# Side-chain replacements in a minibinder against a Microbacterium protein

The target is a putative transcriptional regulator from an unclassified Microbacterium.

Target sequence: MSADTRIDPLDALLALEAALATEERDLRGVLNLGANDIVVLRLLLAAEQADALVRPSEISRTLAISTAATTALIDRLETRGYLARRPHESDRRSIRVTATIPDDSPIRAAFATSRAHRADALDGLLPEQSDAVASAFRRLSSAIAPGE

Starting minibinder: MSRRARRDRDAFRRARDEFLRRKRDPSSSSRERRAALEEWARAFNRLNGSLESDGNFQDYREALLAA

A model of the two together, with the target as the first chain:
Amino acid sequence: MSADTRIDPLDALLALEAALATEERDLRGVLNLGANDIVVLRLLLAAEQADALVRPSEISRTLAISTAATTALIDRLETRGYLARRPHESDRRSIRVTATIPDDSPIRAAFATSRAHRADALDGLLPEQSDAVASAFRRLSSAIAPGE
Amino acid sequence: MSRRARRDRDAFRRARDEFLRRKRDPSSSSRERRAALEEWARAFNRLNGSLESDGNFQDYREALLAA
């Protein structure tokens, strides 16, 4: 199958979406976790890296599930020791969640491997190229999910 | 911690060490590293089951962190 030398960004996006879906399916199989579990744990680990707090409402919005379903998911993951609820320092009635996955676990190793593959793929872009890619991703994200 | 949970913990630690060895080895293929990760994940899930059966949920994280 010969490809046109011109790369349409929408075709590249479709290919990326397929690759992401394949990776997520593989992670679920390897880790014996559900699809929603993978998404939440990835969100919490990214927030951990940024020293950011995650609200239950952010989980509900990210998964497009109800408040009740979000609570049930948080309860299940907390029981397994993968996350913990913490009161917010400046508003004790407000709850935050943080990752508590053991540092020495295959869950962290799998997500670290996934993150390394992405970093390696983007390594070597010139600063101008990197800026253009980041801008394009932001525009797409804003168009699809305007809370971002 | 029960005798079964201790065996599962030891198996978990061995699988972890094998994965780490493969990760550090430049001659290991991506397929070999993935297989080692899968073995470690299976041992992790088995240990979780043994600890839950013992009713030692509070010790669960301690067993995994004690390395």

Every structure and every effect on binding described here is computed, not measured.

## Variant 1: A41Q+R61E

A41Q+R61E ranks lower than the starting design, which remains the template. In the binder's second helix, A41 sits against target V30 and P106, while R61 in the third helix only grazes target G81 and T100. The variant cannot be placed reliably on the target. Glutamine may be too large for the alanine's niche, but the charge reversal at 61 could also contribute.

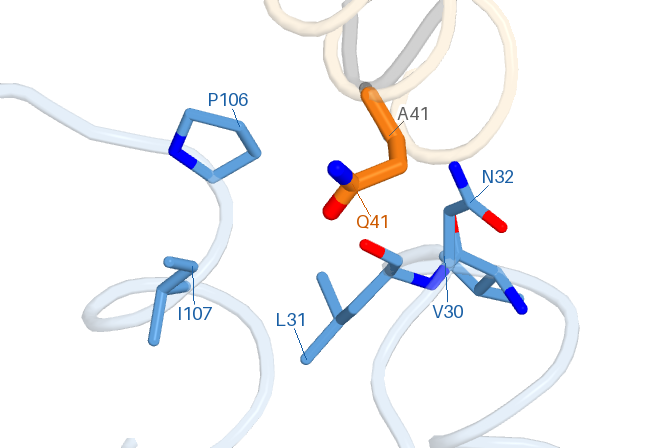
A41Q overlaid on the template's pose near target V30, L31 and P106, with the old side chain gray, the new one orange and target residues blue. Each close-up shows one of several predicted models, with close polar atoms joined by dashes; only those that persist from model to model count as bonds in the text.

## Variant 2: E38I+R61F

The pair E38I+R61F also ranks lower and is dropped. Binder E38 lies against target V30, so isoleucine looks like a reasonable hydrophobic partner, and R61 has little contact to lose. Yet the modelled complex becomes uncertain, and the contacts do not explain why.

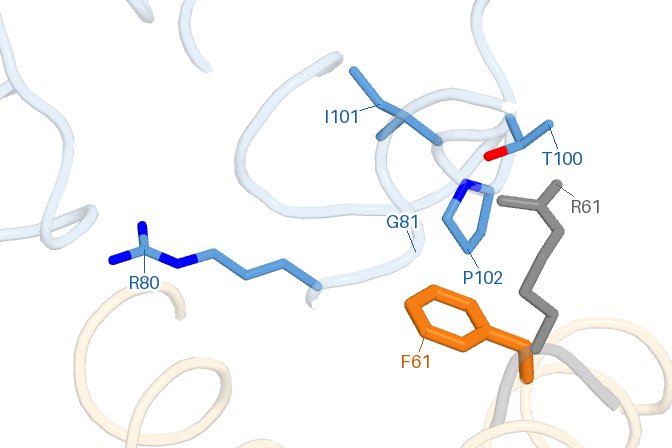
R61F beside target G81, T100 and P102.

## Variant 3: E38K+N45E

With E38K+N45E, the design ranks higher and becomes the template. K38 keeps the contact with target V30. Where N45 only brushed target L31 and N32, E45 forms a salt bridge with target R80 and a hydrogen bond to Y82.

Nearby, binder A41 shifts from target V30 to L31, binder F44 picks up target P102, and binder N48 gains a hydrogen bond to the backbone of target R80. The new charge pair is the likeliest source of the gain, though neither replacement is tested alone.

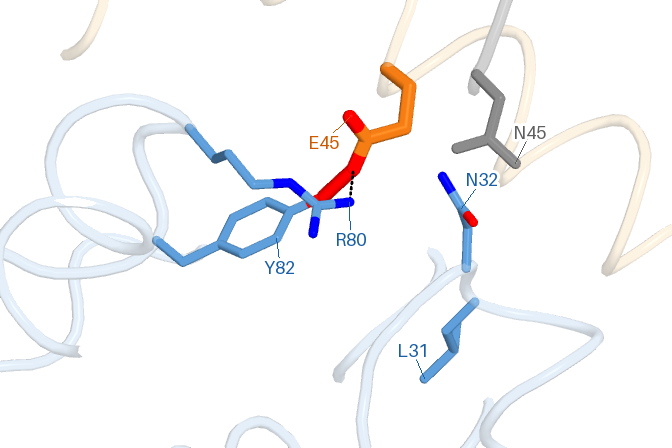
N45E with target L31, N32, R80 and Y82.

## Variant 4: R61N

R61N alone ranks about level with the template and is not kept. The arginine rests on target T100, whereas the shorter asparagine only skims target I101 and P102. In this setting, the arginine's packing seems to be worth little.

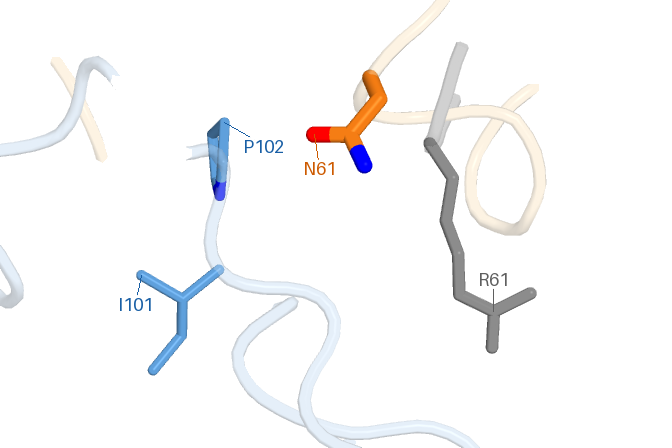
R61N near target I101 and P102, with the earlier binder overlaid on the new pose.

## Variant 5: L37I+Y60F

L37I+Y60F ranks far lower, so the template stands. Binder L37 fits among target V30, P106 and A110, and binder Y60 lies over target G81. The variant has no dependable pose. Isoleucine branches closer to the backbone than leucine and may suit this helical site less well, while phenylalanine lacks the tyrosine hydroxyl. Either difference could matter.

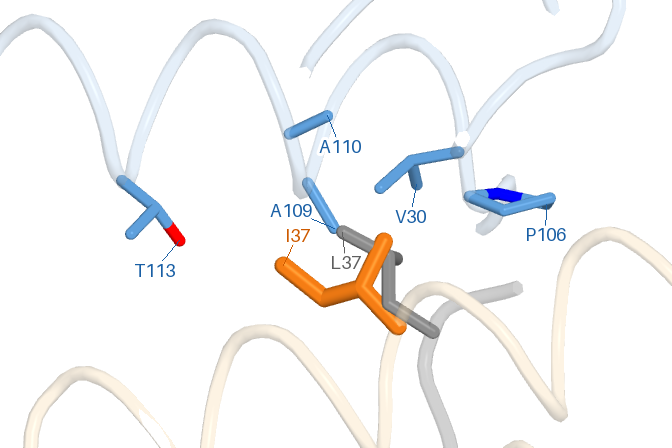
L37I among target V30, P106 and A110.

## Variant 6: F44L+E45V

The ranking is lower for F44L+E45V, and neither replacement is retained. Binder F44 spreads its ring across target Y82, P102, P106 and I107, a surface that leucine would probably cover less fully. Valine cannot reproduce the polar bonds from E45 to target R80 and Y82. Both explanations are inferences, since the variant's placement is uncertain.

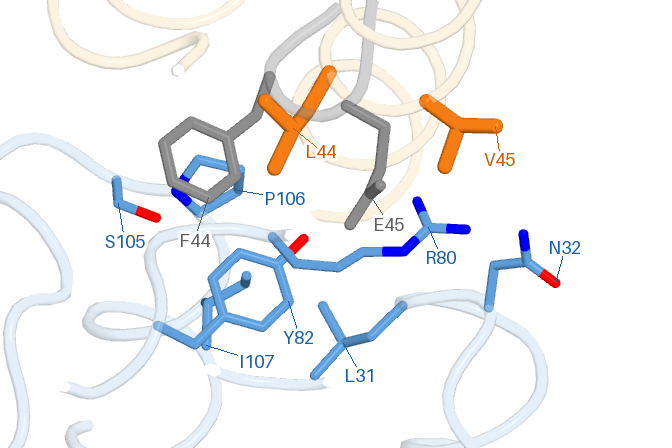
F44L+E45V near target R80, Y82, P106 and I107.

## Variant 7: R61L

R61L ranks lower and is set aside. It removes the arginine that leans on target T100, and no trustworthy complex emerges. Since asparagine is tolerated on this same template, lost length or charge is an unlikely explanation. The position may instead prefer a side chain able to donate hydrogen bonds.

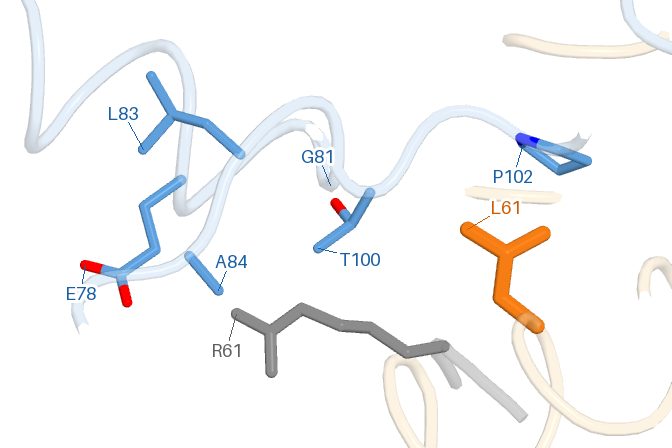
R61L overlaid on the template's pose near target G81, T100 and P102.

## Variant 8: E52R

E52R ranks higher, giving a new template. The glutamate, in the binder's second helix, hardly reaches target T79, but arginine lies against that residue and hydrogen-bonds to its backbone. Binder R61 also gains a hydrogen bond to the backbone of target T100. Arginine's reach and its ability to donate to a carbonyl, which glutamate lacks, plausibly account for the improvement.

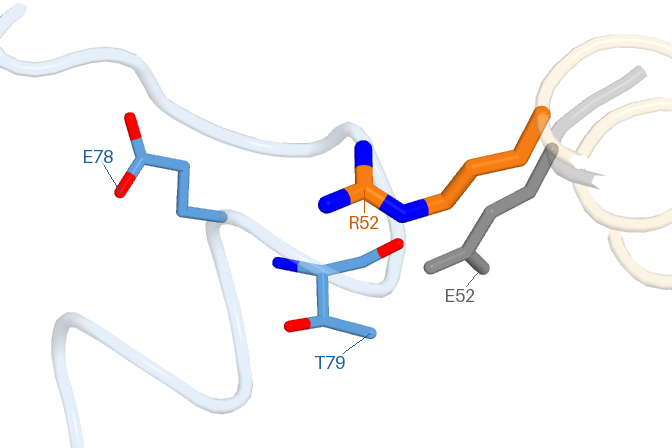
E52R beside target E78 and T79.

## Variant 9: F12L+R61Y

Together, F12L+R61Y rank far lower and are discarded. F12, in the binder's first helix, has only a glancing contact with target D104 and P106, and leucine keeps no consistent contact. Tyrosine at 61 loses the backbone hydrogen bond to target T100 and most of the packing there. That is the more visible loss, although F12 could also matter to the binder's own fold.

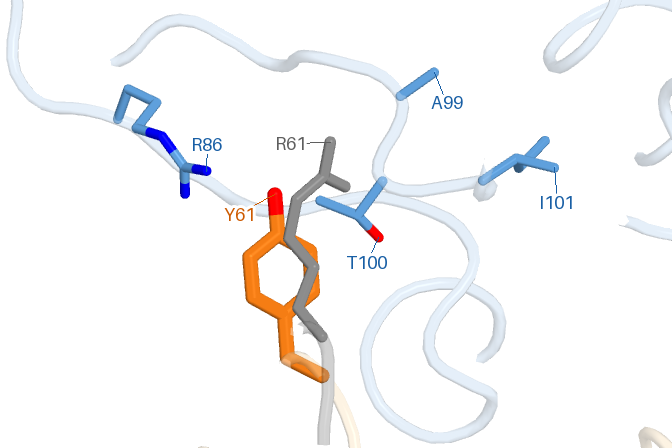
R61Y with target R86, A99, T100 and I101.

## Variant 10: N56I+F57L+R61N

The triple replacement N56I+F57L+R61N ranks far higher and takes over as the template. Position 56 makes no lasting contact with the target before or after, and L57 covers target G81 as the phenylalanine did. N61 now hydrogen-bonds to the backbone of target G81 as well as T100, and nestles against T100 and P102. Binder Q58 gains hydrogen bonds to the backbone of target E78 and L83, while binder F44 trades target I107 for S105.

R61N alone makes little difference in variant 4, so any benefit here presumably depends on its surroundings, which now also include R52. The combination may let the third helix settle closer to the target's backbone, but no single replacement can take the credit.

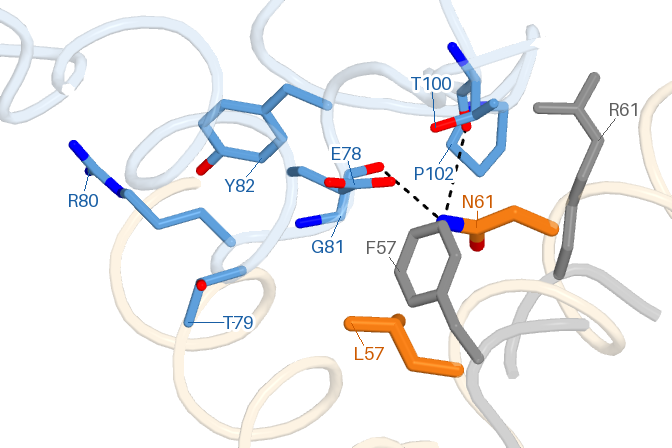
F57L+R61N near target G81, T100 and P102.

## Variant 11: L37T+N48E

L37T+N48E ranks far lower, leaving the template unchanged. No reliable pose is available to inspect. Threonine offers less hydrophobic surface than L37 to target V30, P106 and A110. Binder N48 hydrogen-bonds to the backbone of target R80, and if its amide is the donor, glutamate cannot stand in for it.

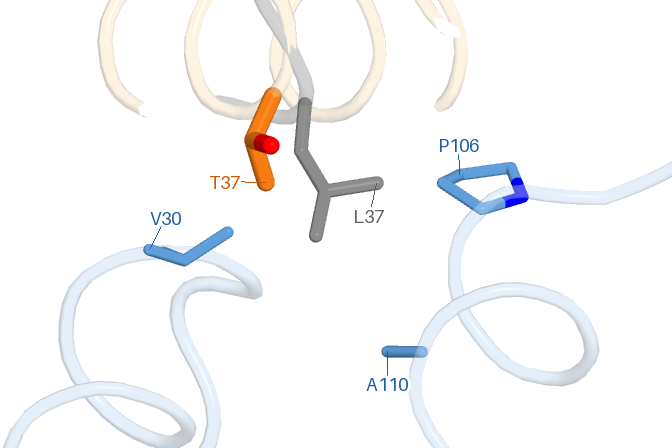
L37T overlaid on the template's pose among target V30, P106 and A110.

## Variant 12: L37E+A41K+E62R

A far lower ranking follows L37E+A41K+E62R, and none of the three is kept. The first two put charges where the binder meets nonpolar target residues, L37 at V30, P106 and A110, and A41 at L31 and P106. The third turns the salt bridge between binder E62 and target R86 into a potential repulsion. The variant's position is unresolved, and any of these could be responsible.

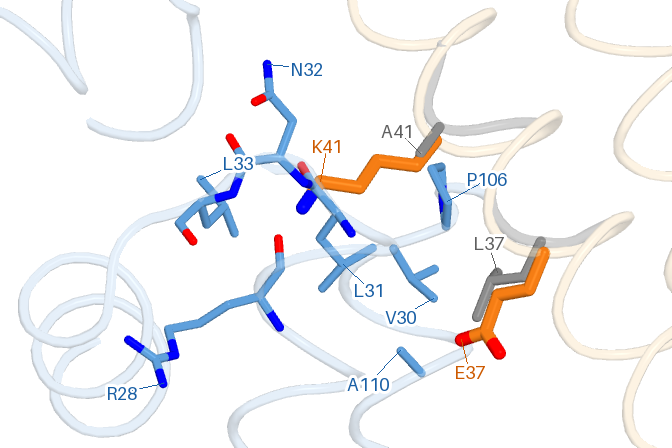
L37E+A41K overlaid on the template's pose near target V30, L31, P106 and A110.

## Variant 13: L37I+N48L+L57F

L37I+N48L+L57F ranks far lower and is not carried forward. I37 still touches target V30, P106 and A110, so the contacts show no obvious penalty there. L48 leans on target Y82 but gives up the hydrogen bond to the R80 backbone, and F57 fails to maintain contact with target G81.

Along the third helix, Q58 loses its bonds to the backbone of target E78 and L83, and N61 exchanges the backbone of target G81 for that of D103. Binder Y60 now meets target G81 and P102. The new contacts apparently do not make up for the disrupted hydrogen bonds.

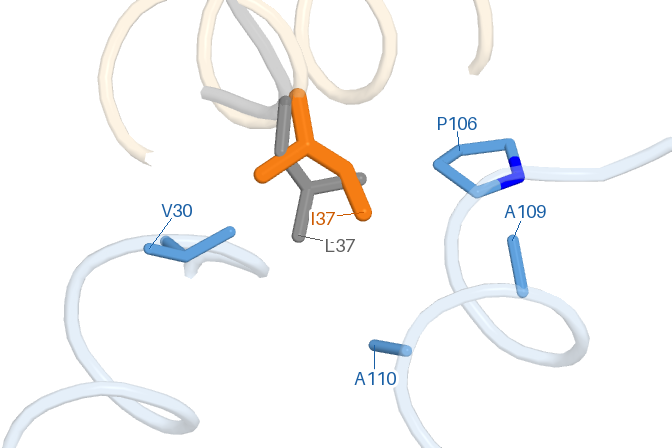
L37I with target V30, P106, A109 and A110.

## Variant 14: E62M

E62M leaves the ranking essentially unchanged, and the template keeps its glutamate. The salt bridge with target R86 gives way to methionine packing against target T100. Either these interactions are of similar value, or neither contributes much to predicted binding.

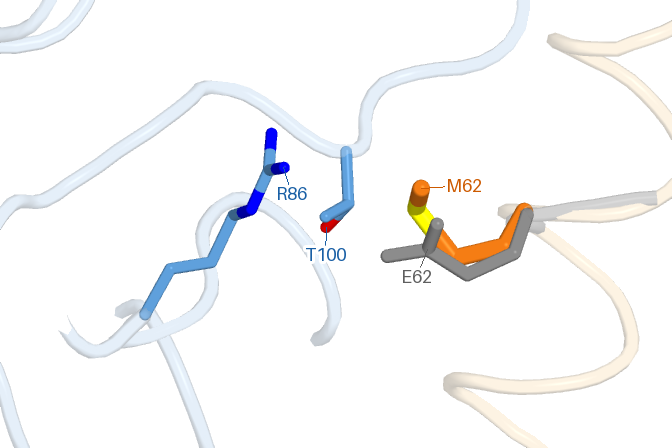
E62M beside target R86 and T100.

## Variant 15: A41Q+Q58L

With A41Q+Q58L, the design ranks far lower and the template is retained. The complex cannot be modelled with confidence. Leucine has no side-chain group to replace the hydrogen bonds from Q58 to target T100 and the backbone of E78 and L83. Glutamine at 41 may also crowd target L31 and P106.

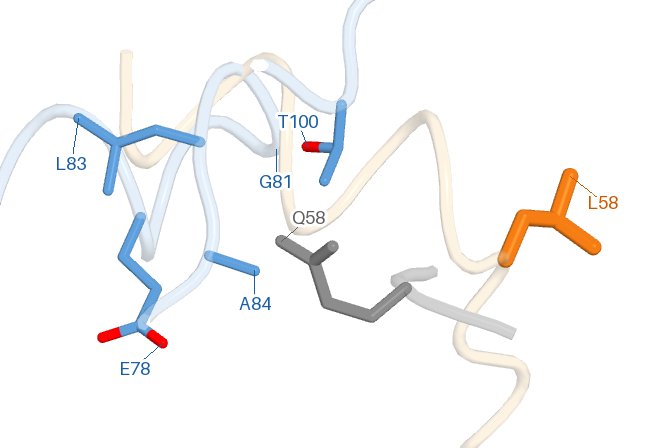
Q58L overlaid on the template's pose near target E78, L83 and T100.

## Variant 16: Q58E

On its own, Q58E ranks lower and is not adopted. Glutamate has nearly the shape of glutamine, yet the hydrogen bonds to target E78, L83 and T100 disappear, leaving it without a stable contact. Binder F44 regains target I107, evidently not enough to compensate. The amide's ability to donate hydrogen bonds seems important here, and a negative charge near backbone carbonyls may add to the cost.

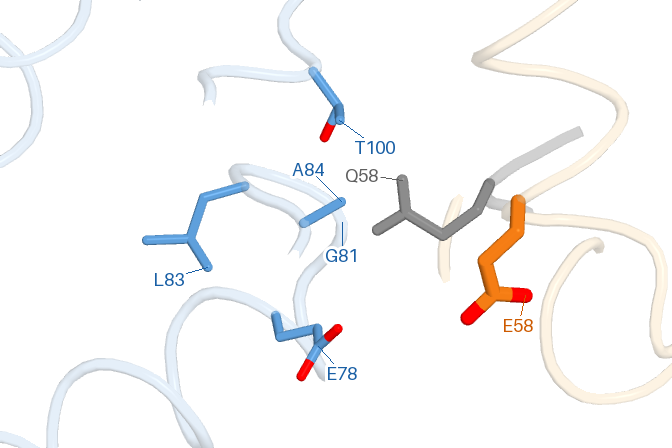
Q58E with target E78, L83 and T100.

## What this target wants from a binder

The best design is variant 10, which carries E38K+N45E+E52R+N56I+F57L+R61N. It ranks far higher than the starting design, and its interface is predicted with confidence.

Final sequence: MSRRARRDRDAFRRARDEFLRRKRDPSSSSRERRAALKEWARAFERLNGSLRSDGILQDYNEALLAA

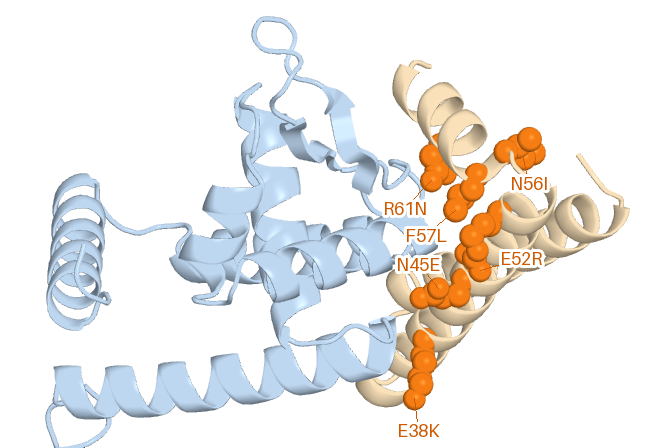
The whole final complex, with the target pale blue, the binder pale orange and side chains that differ from the start as orange spheres.

The predictions favor a closely fitted hydrophobic face on the binder's second helix. L37, W40, A41 and F44 surround target P106 and extend to V30, L31, Y82, A109 and A110. The preferred pattern is leucine at 37, a small residue at 41 and an aromatic ring at 44. Every variant that alters these ranks lower, though always with other replacements present. W40 is never varied, nor are binder L64 and L65 against target P102, or binder R16, which pairs with target D104.

Beside that face, the predictions favor polar side chains matched to the target's stretch from E78 to L83 and to T100. On the binder, this means an acid at 45 for target R80 and Y82, together with N48, R52, Q58 and N61 to hydrogen-bond to the target's backbone. Single replacements support arginine at 52 and glutamine at 58 most directly, whereas N61 is favored in company with I56 and L57. Position 62 is more permissive, accepting glutamate or methionine.

The changes to avoid, on these predictions, are added bulk or charge at 41, polar or beta-branched residues at 37, hydrophobic or aromatic residues at 61, and acidic or nonpolar substitutes for the amides at 48 and 58.